# Shaping a nanobody against a Haloarcula RelE/ParE family toxin

The starting design is a nanobody that rests its CDR1 and CDR3 loops against strands and a helix of a type II toxin-antitoxin RelE/ParE family toxin from Haloarcula.

Target sequence, possibly a single domain: MADVLLAESATDELASFQPDIEQRIRDKLKQAGENPDHYLERLQGRETFKLKIGREYRAEIDWDKNEPVLRVLRIGHRDGFYDS

Starting nanobody: EVQLVESGGGLVQPGGSLRLSCAASGFTFKYFDMSWVRQAPGKGLEWIGRIDTDGSTKYNPSLKSLVTISRDNSKNTLYLQMNSLRAEDTATYYCARVNTLWPRELDIWGQGTTVTVSS

The two are predicted to dock like this:
Amino acid sequence: MADVLLAESATDELASFQPDIEQRIRDKLKQAGENPDHYLERLQGRETFKLKIGREYRAEIDWDKNEPVLRVLRIGHRDGFYDS
Amino acid sequence: EVQLVESGGGLVQPGGSLRLSCAASGFTFKYFDMSWVRQAPGKGLEWIGRIDTDGSTKYNPSLKSLVTISRDNSKNTLYLQMNSLRAEDTATYYCARVNTLWPRELDIWGQGTTVTVSS
């Protein structure tokens, strides 16, 4: 179990989505906090993790397994998420 | 187990002062905004105020002159200082943790401590 904290940029991104998408993302973030090992995938070449949110959205998460928090760094659409 | 435990309630004379404490455990206290809420007998919940992780506070305007919220992150403890207490301040006082995903909600509540202001 880990608590979920939103970085300032992730908070801004989350507020930019339509309400139903925003709700889905918040629900998935809560779910990831309840079972991080199940939902988080380590990103190749990075110190961070990926969370899949439906088929279209992704979150990048800073999770040190020794610290009981998930820090959500950014949220976006999967197309161009890692390249911009 | 995530837990909030209030203490310091009791009987106090009108005009008196009282300091309530809230001990937090089972989560990293310093990462969370915290709130105090009270409920007078037979009444609804009344929000008292909120303290952010950096110590910034916001208060219910009707109570601002009577209360001060503080925190000690090294002791995982939230405080409520109340002064010039009146009979209408008789209530159960709760500390609560602000939800990080839905910031207008409080996701963890204490059991409450009862303050009675009476001669």

Numbering is sequential along each chain rather than by antibody convention. In CDR1, Y31 lies against target L5 and V69, and F32 against target D3. In CDR3, R97 pairs with that same aspartate, T100 hydrogen-bonds to the backbone of target V4, and L101 and W102 reach the helix.

All structures and binding effects here are computed, and would need experiments to confirm them. Each round makes swaps in the working design, the best binder so far, and they carry forward only where stated.

## 1. Y31L and L101N

Binder Y31 hydrogen-bonds to target E67 and R71, while L101 nestles among target V4, L6, L29 and K30. The Y31L, L101N form is predicted to grip the target less tightly. No reliable pose emerges. Leucine cannot make tyrosine's hydrogen bonds, and asparagine probably suits the greasy patch poorly.

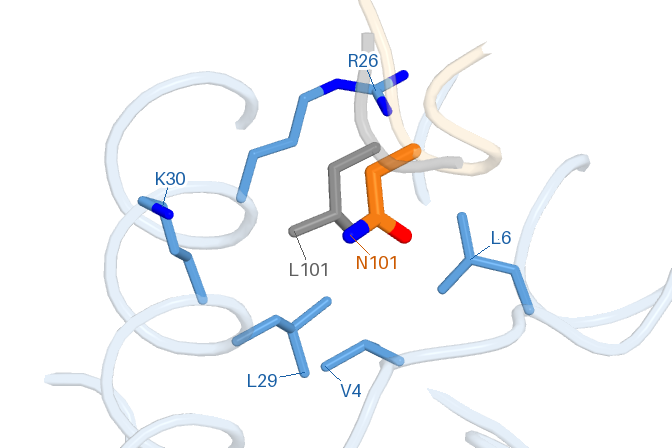
L101N overlaid on the earlier pose, with the old side chain gray, the new orange, and target V4, L6, R26, L29 and K30 blue. These views use one predicted model apiece and draw its polar contacts as dashes; the text counts only contacts that most of the models share.

## 2. D52N and W102R

Binder D52, in CDR2, has no lasting contact, whereas W102 lies against target R26 and K30. If the binder undergoes D52N and W102R, the complex is expected to form far less readily. Its geometry is uncertain, but arginine plausibly trades aromatic packing for repulsion from two positive neighbours.

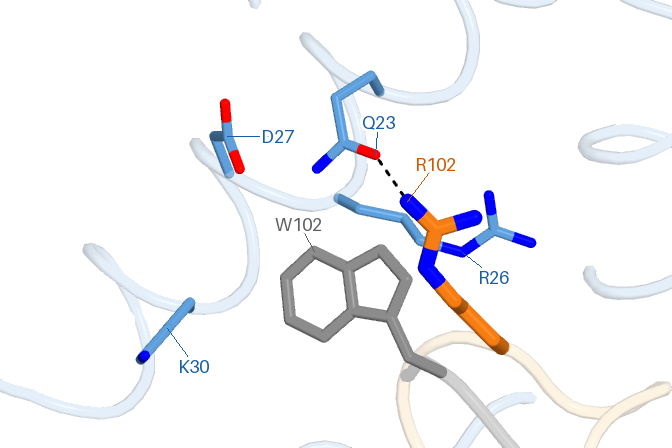
W102R beside target Q23, R26, D27 and K30.

## 3. Y31L and W102K

These swaps replace the binder rings that meet target L5 and V69 (Y31) and target R26 and K30 (W102). In the modelling, the binder bearing Y31L and W102K falls far short of the working design. It finds no definite placement. Lysine, like arginine, may be unwelcome beside basic residues, though the missing tyrosine could also contribute.

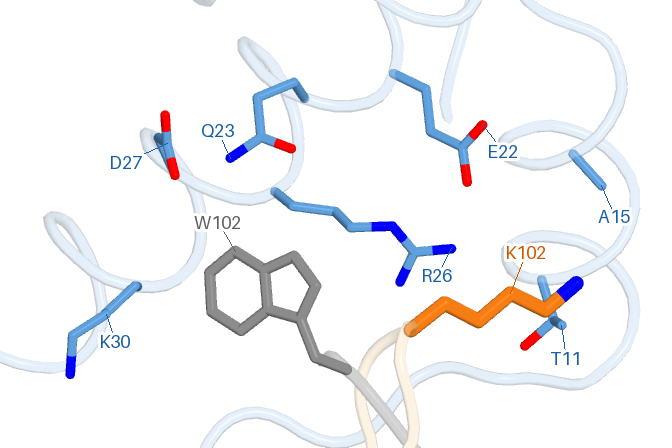
W102K overlaid on the earlier pose, near target Q23, R26, D27 and K30.

## 4. Y31F and F32P

Binder Y31 hydrogen-bonds to target E67 and R71, and its neighbour F32 touches target D3. Together, Y31F and F32P greatly weaken predicted affinity. The new contacts are unresolved. Phenylalanine lacks the bonding hydroxyl, and proline may distort the CDR1 backbone.

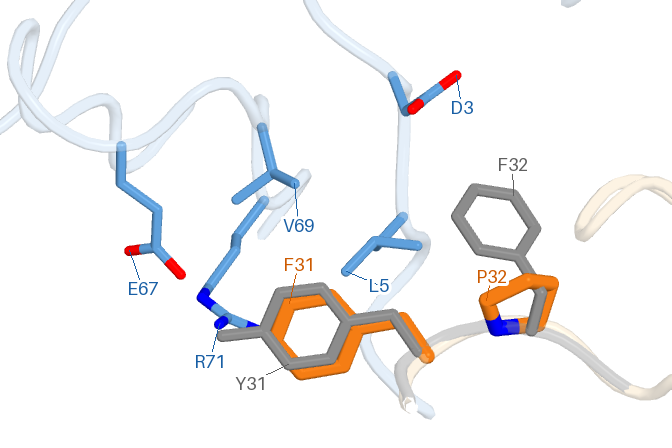
Y31F and F32P overlaid on the earlier pose, with target D3, L5, E67, V69 and R71.

## 5. F32N and R97K

Binder F32 and R97 converge on target D3, through packing and a salt bridge respectively. With F32N and R97K, computed affinity falls sharply. No dependable pose remains. Lysine keeps the charge, so the loss may reflect arginine's reach and shape, the missing ring, or both.

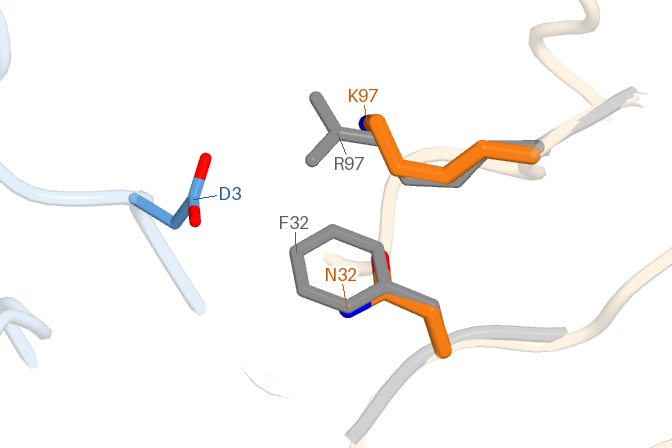
F32N and R97K overlaid on the earlier pose, beside target D3.

## 6. R97K and L101Q

Binder R97 pairs with target D3, and L101 covers the patch around target V4, L6 and L29. Under R97K and L101Q, the interface is predicted to become much weaker. Its arrangement is unclear, but burying a polar amide is probably costly, and lysine may bridge less well.

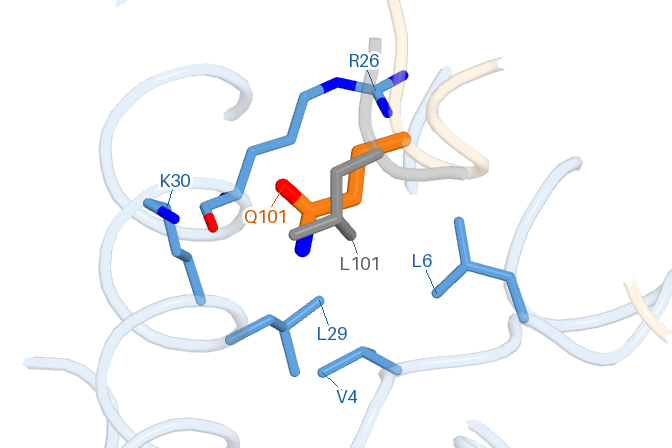
L101Q overlaid on the earlier pose, among target V4, L6, R26, L29 and K30.

## 7. Y31I and L101Y

Binder Y31 rests on target L5 and V69, and L101 on target V4, L6, L29 and K30. The Y31I, L101Y form is expected to hold the target less tightly. It cannot be placed with confidence. Isoleucine forfeits the side-chain hydrogen bonds, and tyrosine may be too bulky for leucine's niche.

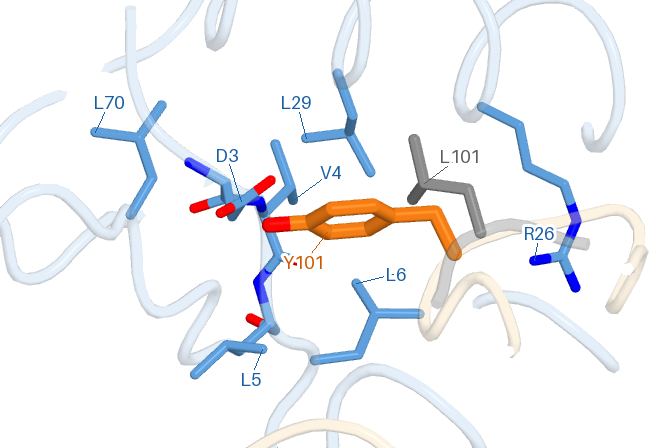
L101Y overlaid on the earlier pose, near target V4, L6, R26 and L29.

## 8. F32P and R97T

Both binder residues, F32 and R97, engage target D3. If they undergo F32P and R97T, the complex is predicted to form far less readily. No clear binding mode appears. Threonine cannot form a salt bridge and proline removes the aromatic ring, probably leaving the aspartate without partners.

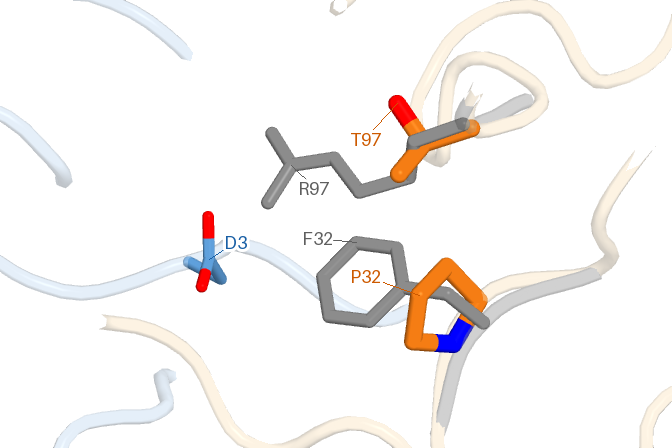
F32P and R97T overlaid on the earlier pose, beside target D3.

## 9. Y31F and R97A

Binder Y31 makes polar links to target E67 and R71, as R97 does to target D3. The binder bearing Y31F and R97A is computed to underperform the working design by a wide margin. Its contacts are uncertain. Both swaps remove polar groups, suggesting that at least one of these links matters.

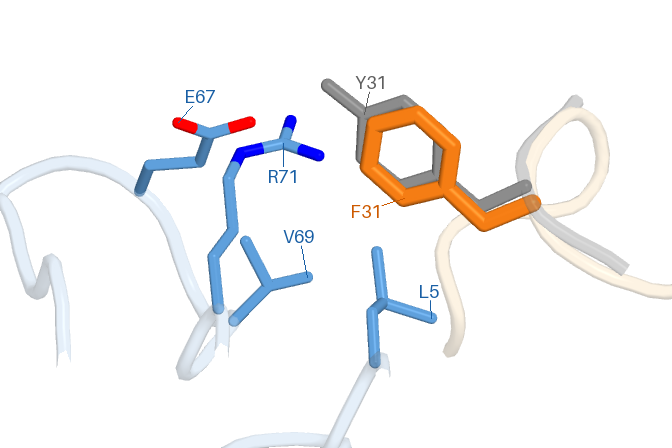
Y31F overlaid on the earlier pose, with target L5, E67, V69 and R71.

## 10. T28V and D54E

Binder T28, in CDR1, grazes target P68, while D54, in CDR2, has no persistent contact. T28V and D54E greatly improve predicted affinity, and both enter the working design.

Binder V28 now brushes target E67, binder E54 remains unengaged, and W102 gains packing against target D27. These modest changes do not explain so large a gain, and neither swap can be credited alone.

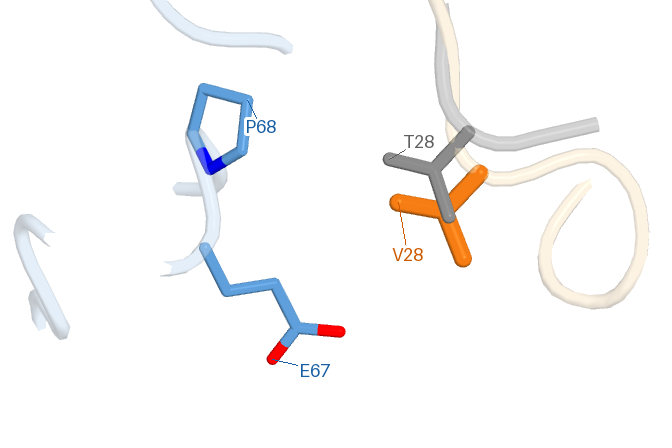
T28V beside target E67 and P68.

## 11. R97S and L101R

Binder R97 still bridges to target D3, and L101 sits against target V4, L29 and K30. Through R97S and L101R, modelled affinity falls steeply. No trustworthy pose results. The pair likely removes a useful charge while forcing another into a largely nonpolar site.

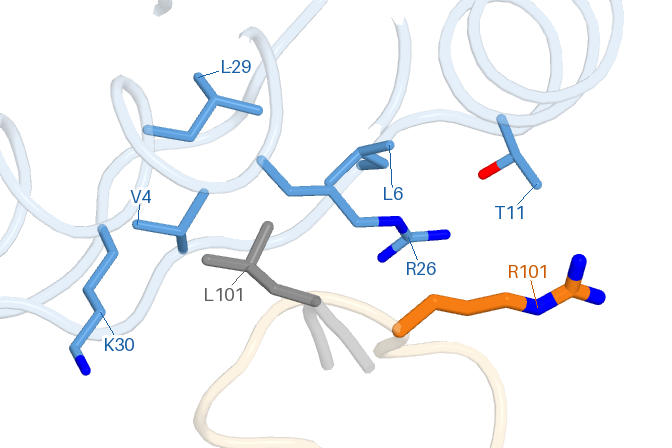
L101R among target V4, L6, R26, L29 and K30.

## 12. F32Y and L101Y

Binder F32 now touches target D3 and L5, while L101 meets target V4, L29 and K30. Under F32Y and L101Y, the interface is expected to become far weaker. The pose is undetermined, but both swaps add size and a hydroxyl where there may be little room.

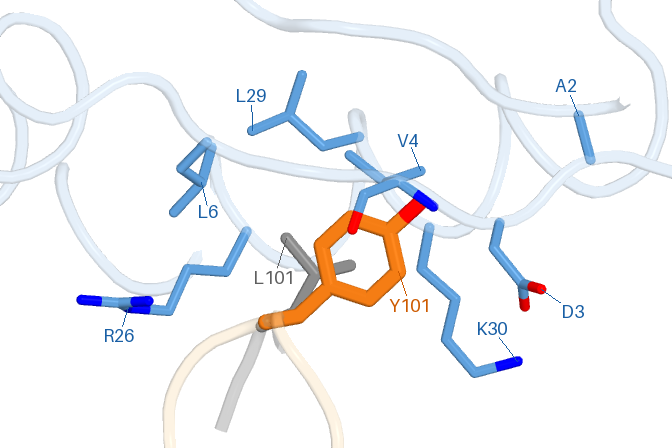
L101Y overlaid on the earlier pose, near target V4, L6, L29 and K30.

## 13. V28N and F32S

Binder V28 skims target E67, and F32 leans on target D3 and L5. The V28N, F32S form is predicted to grip much less tightly. It has no settled placement. Serine probably cannot replace the ring's packing surface, although asparagine's share is unknown.

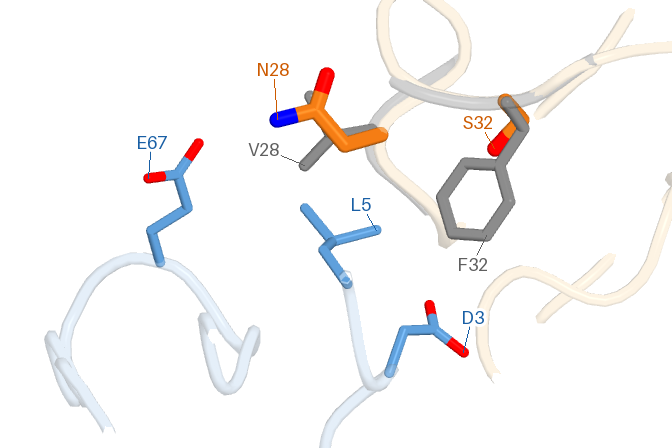
F32S and V28N overlaid on the earlier pose, with target D3, L5 and E67.

## 14. Y31M and F32S

Together, binder Y31 and F32 cover target D3, L5, E67 and R71. With Y31M and F32S, the complex is expected to form much less readily. New contacts cannot be assigned. Losing both rings plausibly strips CDR1 of much of its packing and hydrogen bonding.

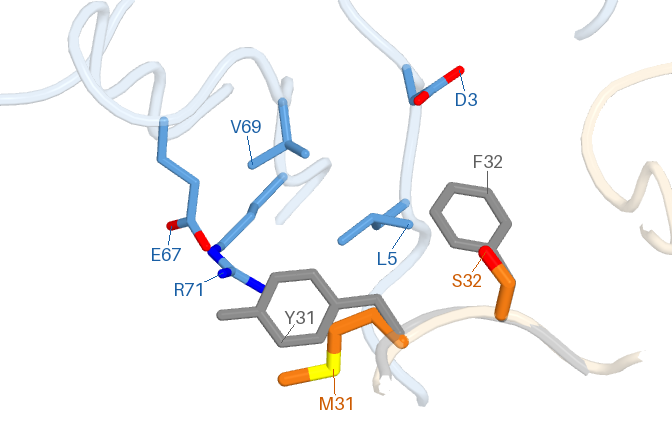
Y31M and F32S overlaid on the earlier pose, with target D3, L5, E67, V69 and R71.

## 15. K30R and K58Y

Neither the binder's own K30, in CDR1, nor its K58, in CDR2, contacts the target consistently. The binder bearing K30R and K58Y is predicted to outperform the working design, and replaces it.

Binder R30 forms a salt bridge with target E67, while Y58 makes no stable contact. Arginine's longer, forked side chain may reach the carboxylate more easily than lysine, though a contribution from K58Y cannot be excluded.

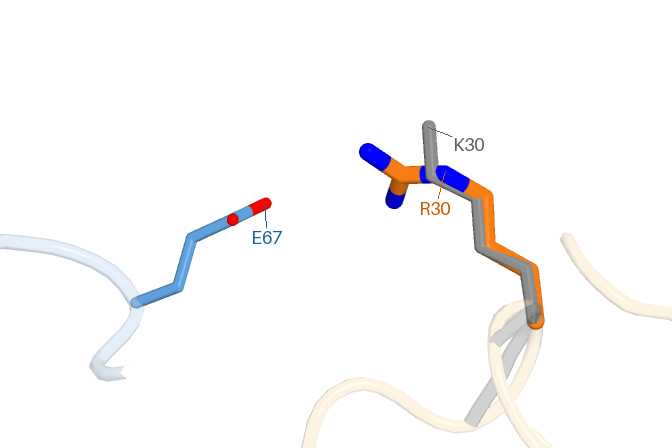
K30R beside target E67.

## 16. V28T and W102Y

Binder V28 now packs against target E67, and W102 spans target R26, D27 and K30. V28T and W102Y greatly weaken predicted affinity, so the working design stands.

Binder T28 hydrogen-bonds to target E67. Y102 still lies against target R26 and K30 and hydrogen-bonds to target D27, but binder L101 loses touch with target L6. The new bonds apparently fail to repay the lost packing, perhaps because water already satisfies these polar groups.

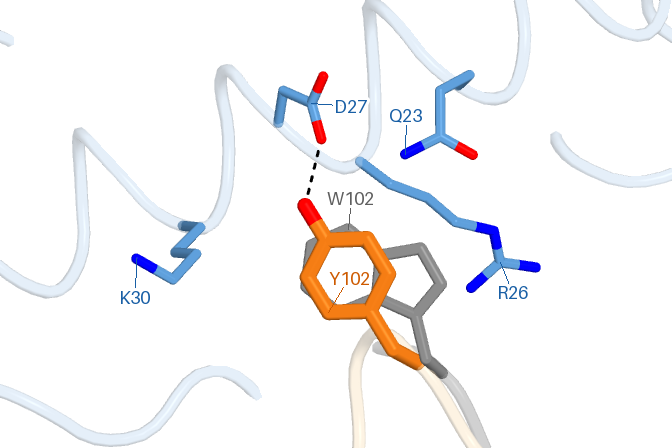
W102Y beside target Q23, R26, D27 and K30.

## 17. Y31D and L101G

Binder Y31 contacts target L5, E67, V69 and R71, and L101 contacts target V4, L6, L29 and K30. Through Y31D and L101G, computed affinity drops sharply. No convincing pose is found. Aspartate may repel target E67, and glycine presumably leaves the hydrophobic patch bare.

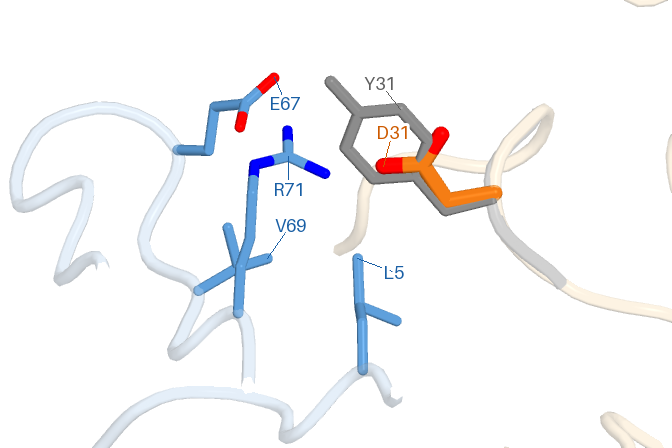
Y31D overlaid on the earlier pose, with target L5, E67, V69 and R71.

## What the predictions favor

The best design comes from round 15. It carries T28V, K30R, D54E and K58Y, and is predicted to bind far better than the start, with a confidently modelled interface.

Final nanobody: EVQLVESGGGLVQPGGSLRLSCAASGFVFRYFDMSWVRQAPGKGLEWIGRIDTEGSTYYNPSLKSLVTISRDNSKNTLYLQMNSLRAEDTATYYCARVNTLWPRELDIWGQGTTVTVSS

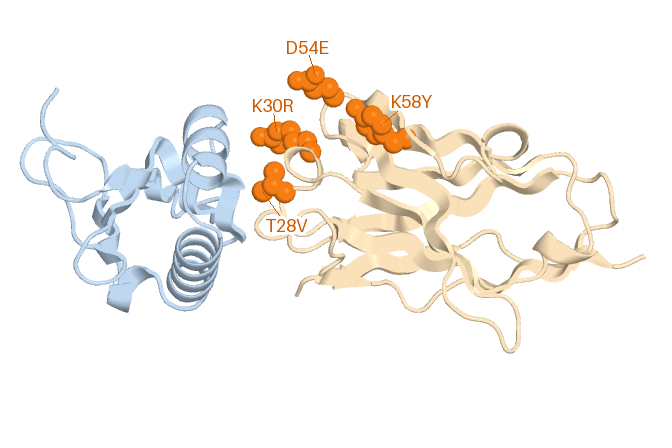
The final complex, with the target pale blue, the binder pale orange and side chains that differ from the start as orange spheres.

The predictions favor preserving the binder's central contacts. In CDR1, that means tyrosine at 31 to pack and hydrogen-bond at target E67 and R71, and phenylalanine at 32 against target D3. In CDR3, it means arginine at 97 for target D3, leucine at 101 for the hydrophobic patch, and tryptophan at 102 across the helix. Binder T100 keeps its bond to the target backbone but is untested. Because every swap comes paired, each individual preference is an inference.

The predicted gains arise outside this core, with valine at 28 and arginine at 30 near target E67, each accompanied by a CDR2 swap. The predictions discourage removing the CDR1 rings, shortening R97, placing polar, bulky or tiny residues at 101, and putting positive charge or a smaller ring at 102.